The target was a four helix bundle protein from Verrucomicrobiota: MSHHHFEELEVWKRSCRLSVEVLQLVEGMTLWALRDQIARSCISVPSNIAEGAERETDKEFRRFLNIAKGSAGELRTQLFIGTKAGYFDPEITKKLTTEAKEISNMIQGLSKTLKIPE

The starting binder was a nanobody, numbered sequentially along its chain: EVQLVESGGGLVQPGRSLTLSCAASGFTFRSSQMTWYRQAPGKQRELVAFIINTTTYEADSVKGRFTISRDNAKNSIYLQMNSLRPEDTALYYCAAFAPIGPGSGRRRKYWGQGTQVTVSS

Backbone model:
């Protein structure tokens, strides 16, 4: 099924909300390289969902969903690293990484609904 | 020196409201990771709410009844507690994730002394 209205996708809405929360978490960081990597990873999730949904085929949509899922994994890793390095309160990042994992599962589920000829 | 001072606790009847305050000092407040916790007798300390800049979270058990907020001019966070129930009875703690010393990149969680909220007839 090709879905042309990404603003209606729950996974897009939740990944946008998570991105805002993560950006506010990292705003105060002095380690610029990690902050920038986290910012790119969190924004990439909803961005790739939206781009895939705007493509003409379900095959392309699945391809971008896979990229988005990869970015969610990068984000979880980077939040873990920042937490262990002492930049983030572990109880706060536990909520954020749990949400990122749920978003990853939603991406996988959405990807499975796509009918790819072959 | 990091200091967190809670206030506003007390004895209230069920259904009433209270506002808790936590005045903070000794760290950069504006972008800090600030949290309210509570611990009821015989229970583990639990997260009630947190705030990072303008992002807020309230735990499911208090969602819709409790609201966390902050005032950067007063270096304070607040917990507005509405529709209080006996199960909200607990010692409420303010916490901040702040540097362990001037110029340190390392951070730790600092705790206030707690303020008692008792909801009873």
């Amino acid at each position: 099924m090709s879905h042309h209205h990404f603003e209606e996708l729950e996974v897009w809405k939740r990944s946008c909300r998570l991105s805002v929360e993560v950006l506010q978490l990292v705003e105060g960081m002095t380690l610029w390289a990690l902050r920038d990597q986290i910012a790119r990873s969190c924004i990439s999730v909803p961005s790739n969902i939206a781009e895939g949904a705007e493509r003409e085929t379900d095959k392309e949509f699945r391809r971008f969903l896979n990229i988005a899922k990869g970015s969610a994994g990068e984000l979880r890793t980077q939040l873990f690293i920042g937490t262990k390095a002492g930049y983030f309160d572990p109880e706060i990042t536990k909520k954020l990484t749990t949400e990122a994992k749920e978003i990853s599962n939603m991406i996988q589920g959405l990807s499975k609904t796509l009918k790819i000829p072959e | 020196e990091v200091q967190l001072v809670e206030s506003g606790g007390g004895l209230v009847q069920p259904g009433r409201s209270l506002t808790l305050s936590c005045a903070a000092s000794g760290f950069t407040f504006r972008s800090s990771q600030m949290t309210w916790y509570r611990q009821a007798p015989g229970k583990q300390r639990e997260l009630v709410a947190f705030i990072i800049n303008t992002t807020t979270y309230e735990a499911d058990s208090v969602k819709g009844r409790f609201t966390i907020s902050r005032d950067n001019a007063k270096n304070s966070i607040y917990l507005q507690m509405n529709s209080l129930r006996p199960e909200d009875t607990a010692l409420y703690y303010c916490a901040a994730f702040a540097p362990i010393g001037p110029g340190s990149g390392r951070r730790r969680k600092y705790w206030g002394q707690g303020t008692q909220v008792t909801v009873s007839s």

Nothing was measured in a lab: every structure and every outcome here was a computer prediction.

The first variant, Q33W/F50W, ranked worse than the start. In the starting binder, Q33 in CDR1 lay against the target's L25 and I92 and hydrogen bonded to the backbone of its Y87 and D89, while F50 in CDR2 rested on target I92 and K95. The tryptophans may have been too bulky, but the variant could not be placed reliably, and neither edit could be blamed alone. The start remained the running best.

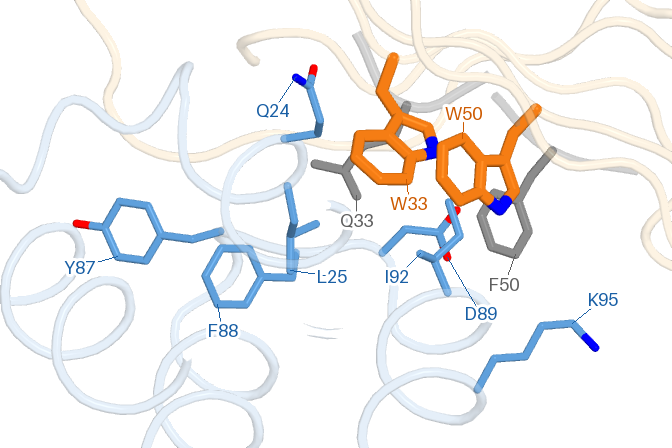
Q33W/F50W is shown with old side chains in gray, new ones in orange, and target residues, including L25, D89, I92 and K95, in blue. Each close-up shows one of several predicted models, with close polar atoms joined by dashes; the text goes by what most predictions agree on, which may be fewer bonds.

F50L/Y57I was disfavored by the calculation. Both edits removed CDR2 aromatic rings that had touched the target's K95, and binder Y57 had also hydrogen bonded to it. Rings offer a broad surface for a lysine's long carbon chain, so losing them plausibly hurt, though no dependable complex emerged to confirm it.

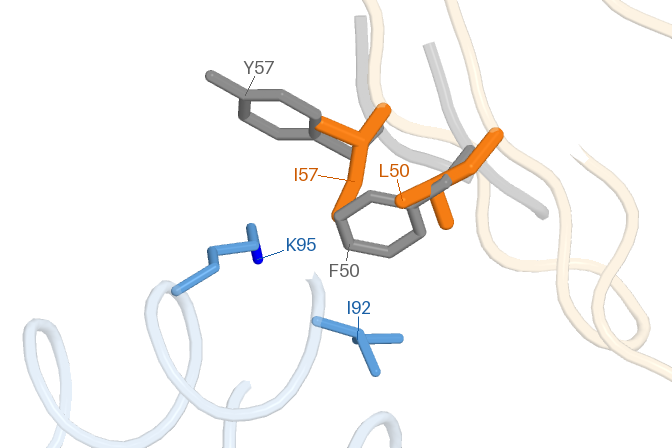
F50L/Y57I is shown beside target I92 and K95.

Next came F50L/T55N, which also ranked worse. The binder's T55 in CDR2 had touched target E21 and formed side-chain and backbone hydrogen bonds with target Q24. The new binding geometry was uncertain. Leucine at 50, shared with the previous variant, was a suspect, but it was never tried alone.

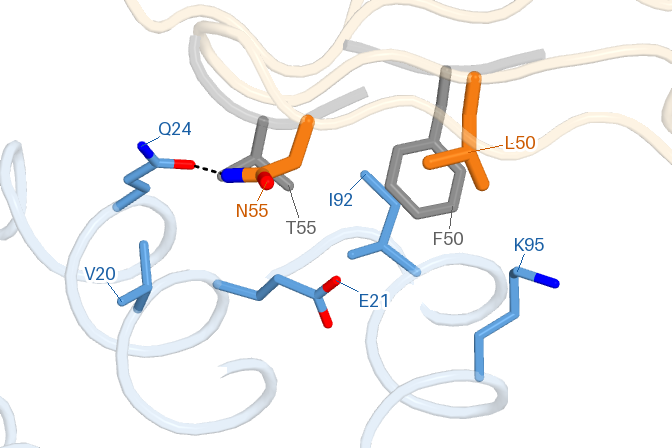
F50L/T55N is shown with target E21, Q24, I92 and K95.

G105Y, in CDR3, left the ranking about the same. The glycine had only grazed target G86, and the tyrosine merely brushed target T30 and Y87, so the large ring apparently found little to hold. Elsewhere, binder R30 lost its salt bridge to target E27. The edit was not kept.

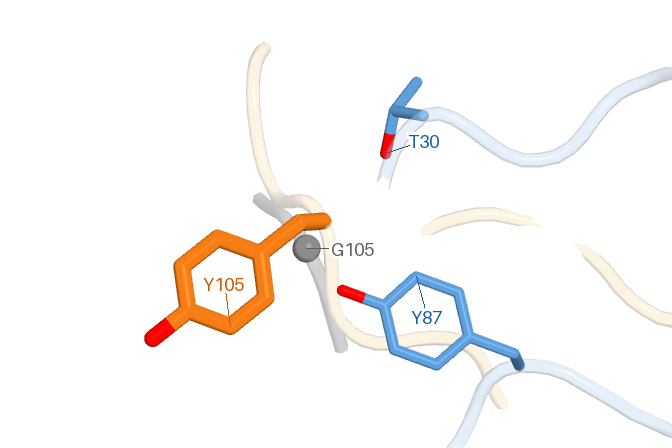
G105Y is shown near target T30 and Y87.

F50Y/K109N came out roughly level with the start and was set aside. Tyrosine at 50 stayed on target I92 but left K95, which the binder's L47 now touched. In CDR3, K109 had formed salt bridges with target D89 and E91, whereas the neutral asparagine only hydrogen bonded to D89. Binder Q33 shifted its contacts from target L25 and Y87 toward D89, and binder R30 lost its salt bridge. Gains and losses may have balanced.

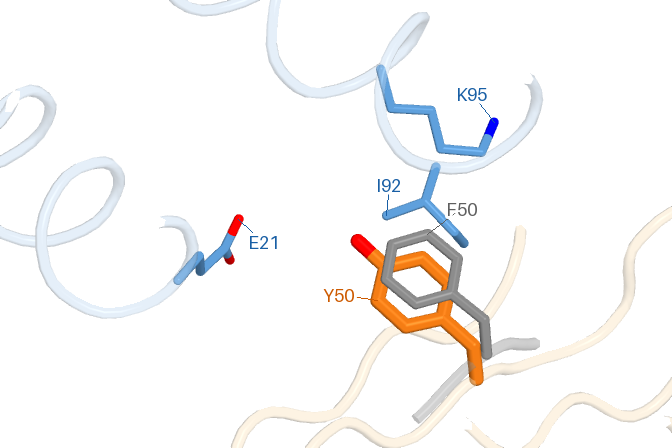
F50Y is shown with target E21, I92 and K95.

Q33H alone made no appreciable difference. Histidine kept the contacts with target L25 and I92 but gave up the hydrogen bonds to the target's loop backbone, and the binder's R30 salt bridge disappeared again. Perhaps in compensation, binder F97 reached target Y87 and binder R106 bonded to the backbone of target A85. Glutamine stayed in the running best.

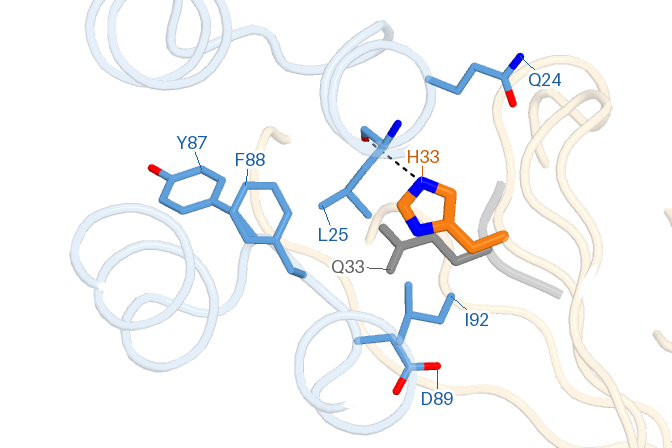
Q33H is shown among target L25, Y87, D89 and I92.

With I52S, the design ranked far worse. This CDR2 isoleucine had nestled against L25 and I92, a hydrophobic patch on the target's helices. No trustworthy placement was found for the variant, but the likely lesson was that a small, polar serine covered that patch poorly.

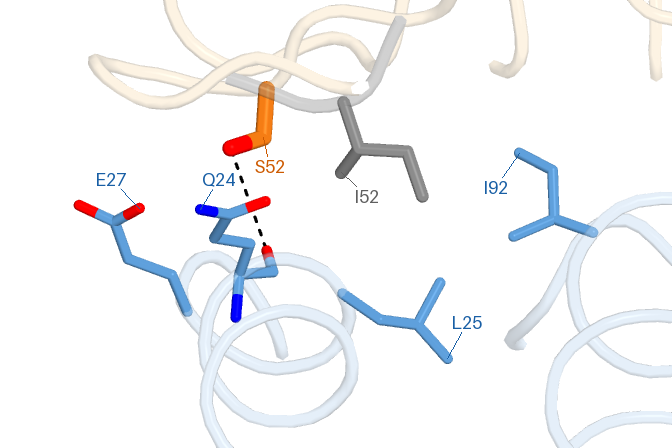
I52S is shown with target Q24, L25, E27 and I92.

Q33H/Y57E was disfavored by the calculation, which left its binding geometry unresolved. Since histidine alone had been tolerated, suspicion fell on the glutamate, or on the combination. An acid might seem a natural partner for the target's K95, but it took away the tyrosine ring that had lain against that lysine.

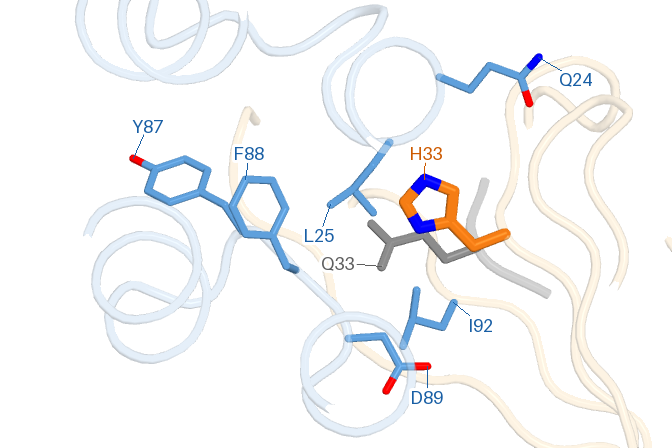
Q33H is shown with target Q24, L25, Y87, F88, D89 and I92.

I52V/N53K ranked better than the start. Valine kept position 52 hydrophobic and still touched target L25, though here it fell short of I92. Next door in CDR2, N53 had hydrogen bonded to target E27. The lysine lay along target Q24 and E27 and formed a salt bridge with the latter, while binder R30 lost its own. That charge pairing was an attractive explanation, but the edits were not separated. Both went into the new running best.

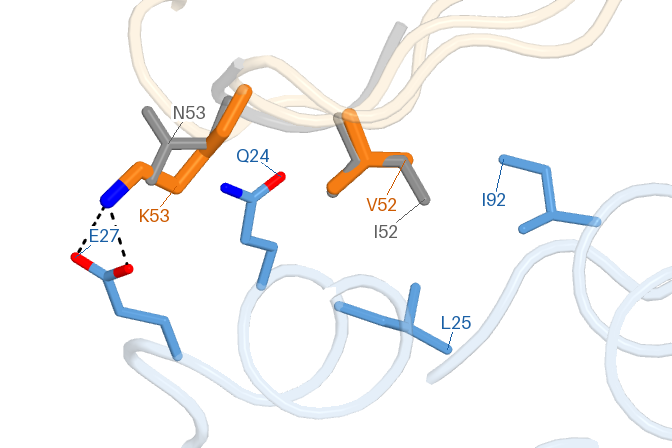
I52V/N53K is shown beside target Q24, L25, E27 and I92.

Against that design, K53W/F97Y ranked worse. Tryptophan preserved the contact with target Q24 and E27 but could not form the salt bridge. In CDR3, F97 had sat on the target loop at G86, F88 and D89. Tyrosine traded G86 for P90 on that loop and added a hydrogen bond to the F88 backbone. The lost charge may have outweighed that bond, or the tyrosine itself may have fitted poorly.

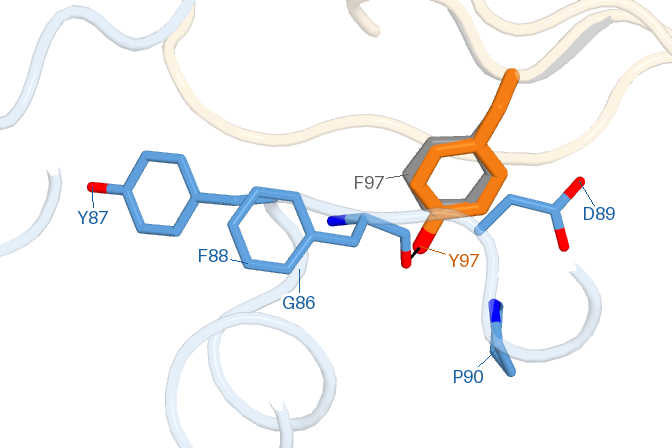
F97Y is shown against the target loop from G86 to P90.

F50S/F97Q was strongly disfavored. It put polar side chains in place of the binder's rings over target I92 and K95 and over the target loop around F88. Losing so much nonpolar surface at once was a probable cause, although the prediction was too uncertain to reveal any new contacts.

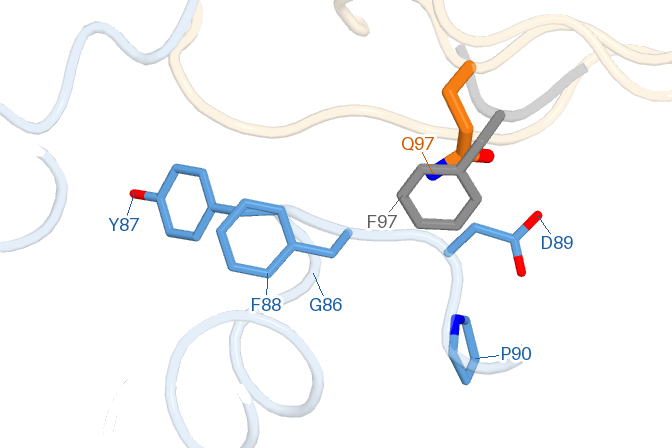
F97Q is shown with target G86, Y87, F88, D89 and P90.

The single edit F97M was favored by the calculation. Where phenylalanine had touched target G86, F88 and D89, methionine rested only on D89, so the contacts did not explain the gain. Possibly a flexible, nonpolar chain suited this loop better than a rigid ring. M97 joined V52 and K53 in the running best.

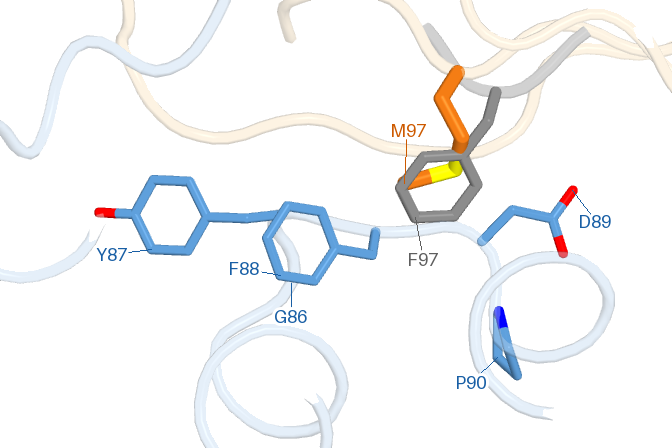
F97M is shown beside target residues G86 through P90.

Q33N ranked far worse. Asparagine carried the same amide on a chain one carbon shorter, and it kept only the contact with target I92, losing L25 and the bonds to the backbone of Y87 and D89. Binder V52 also came against target Q24. Histidine had lost those hydrogen bonds without penalty in an earlier design, so the trouble may have been losing them while also underfilling the site.

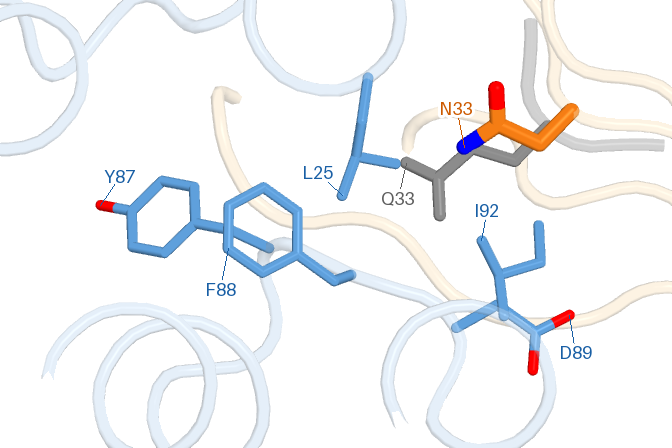
Q33N is shown with target L25, Y87, F88, D89 and I92.

F50P, too, was heavily disfavored. Proline still touched target I92 but no longer K95, and binder T54 lost its backbone hydrogen bond to target Q24. A hydrogen bond gained between the binder's framework Y37 and target E91 did not make up the difference. Besides removing the aromatic ring, proline may have distorted the strand leading into the CDR2 loop.

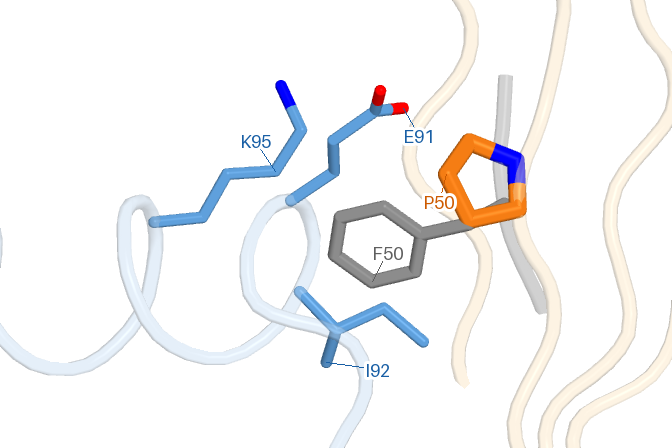
F50P is shown near target E91, I92 and K95.

S31T/R107K ranked better. In CDR1, serine had only skimmed target G28, whereas threonine, with its extra methyl group, settled against target E27 and G28. In CDR3, R107 had hydrogen bonded to the backbone of target G28, and K107 instead made a backbone-to-backbone bond with target G86. Either the closer fit or the new loop contact could have helped, and both edits were carried forward.

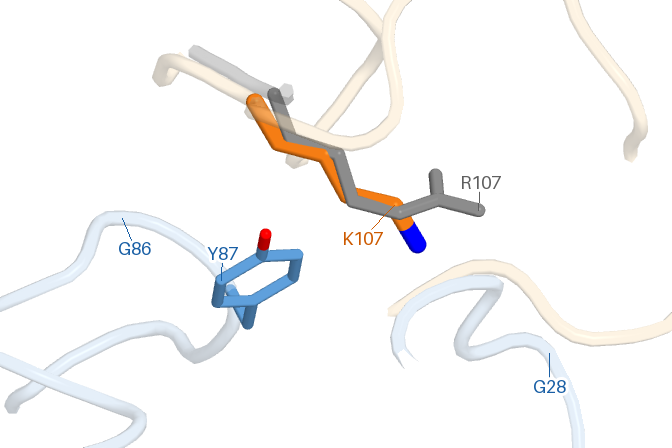
R107K is shown with target G28, G86 and Y87.

V52I/M97F, which restored the starting residues at those positions, ranked far worse than the running best. Valine by now touched both L25 and I92 on the target, and isoleucine added Q24. Methionine touched target F88 and D89, and phenylalanine added G86. Binder Y37 and R106 gained hydrogen bonds, but binder Q33 lost its bond to the backbone of target Y87. The bulkier pair may have crowded that glutamine, and the result agreed with the earlier preference for methionine.

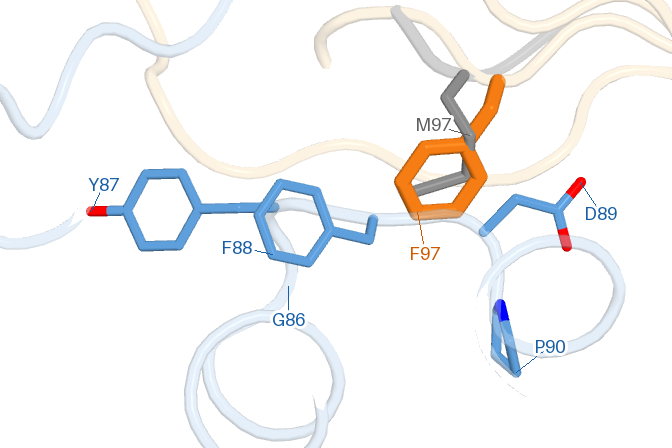
M97F is shown against target G86, Y87, F88, D89 and P90.

With R30T/F50R, the design again ranked far worse. In the running best, R30 in CDR1 once more formed a salt bridge with target E27, which a neutral threonine could not supply. Arginine at 50 replaced the ring on target I92 and K95 with a positive charge that the lysine might have repelled. Either edit could have hurt, and the modelled complex was too unreliable to tell them apart.

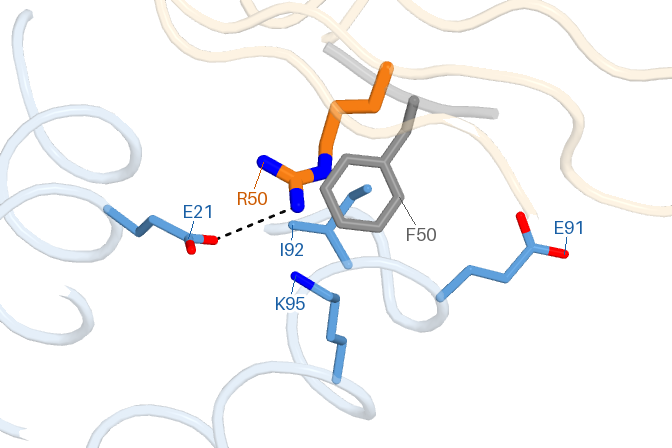
F50R is shown with target E21, E91, I92 and K95.

V52L/G105D was disfavored by the calculation, so neither edit was kept. Leucine retained target L25 and I92 and also reached Q24. The glycine at 105 had scarcely met target T30 and Y87, while aspartate pressed against both and hydrogen bonded to T30 and to the backbone of T30 and L31. Binder K53 and R106 gained hydrogen bonds as well. These added contacts did not account for the decline, though crowding at 52 or the cost of partly burying a charge might have.

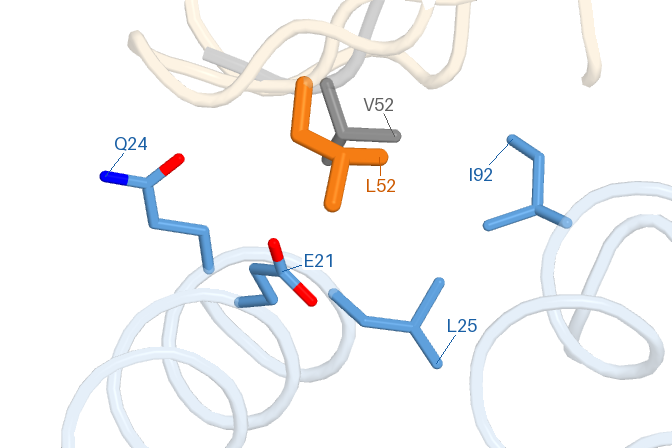
V52L is shown with target E21, Q24, L25 and I92.

The best design overall carried S31T/I52V/N53K/F97M/R107K and ranked far better than the start, with a confidently predicted interface: EVQLVESGGGLVQPGRSLTLSCAASGFTFRTSQMTWYRQAPGKQRELVAFIVKTTTYEADSVKGRFTISRDNAKNSIYLQMNSLRPEDTALYYCAAMAPIGPGSGRKRKYWGQGTQVTVSS

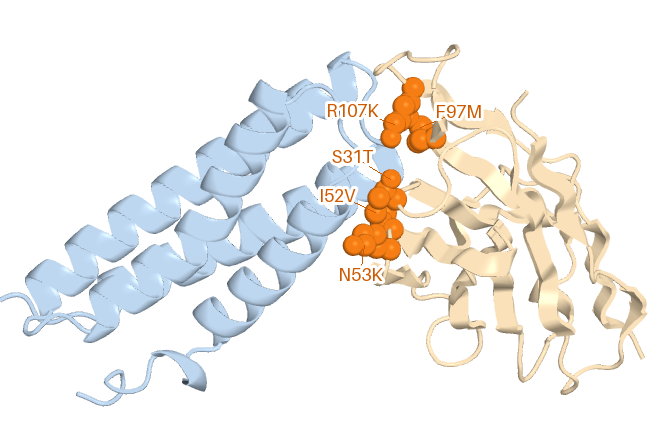
The whole final complex is shown with the target in pale blue, the binder in pale orange, and the side chains that differ from the start as orange spheres.

The predictions favored a binder that covered the target's L25 and I92 without excess bulk: glutamine at 33, which also bonded to the target's loop backbone, a small hydrophobic valine at 52, and phenylalanine at 50, which shared target K95 with binder Y57. At 97, they preferred flexible methionine to phenylalanine against target F88 and D89. Around this core, the favored design paired binder R30 and K53 with target E27, and binder K109 with target D89. Its T54 and T55 hydrogen bonded to target Q24, while its T31 and K107 met the target's loops at G28 and G86.

The clearest things to avoid, each disfavored on its own, were asparagine at 33, proline at 50 and serine at 52. Every variant that gave up an aromatic ring at 50 or 57 ranked worse, though most carried a second edit. Extra contacts alone were no guide to what the predictions favored.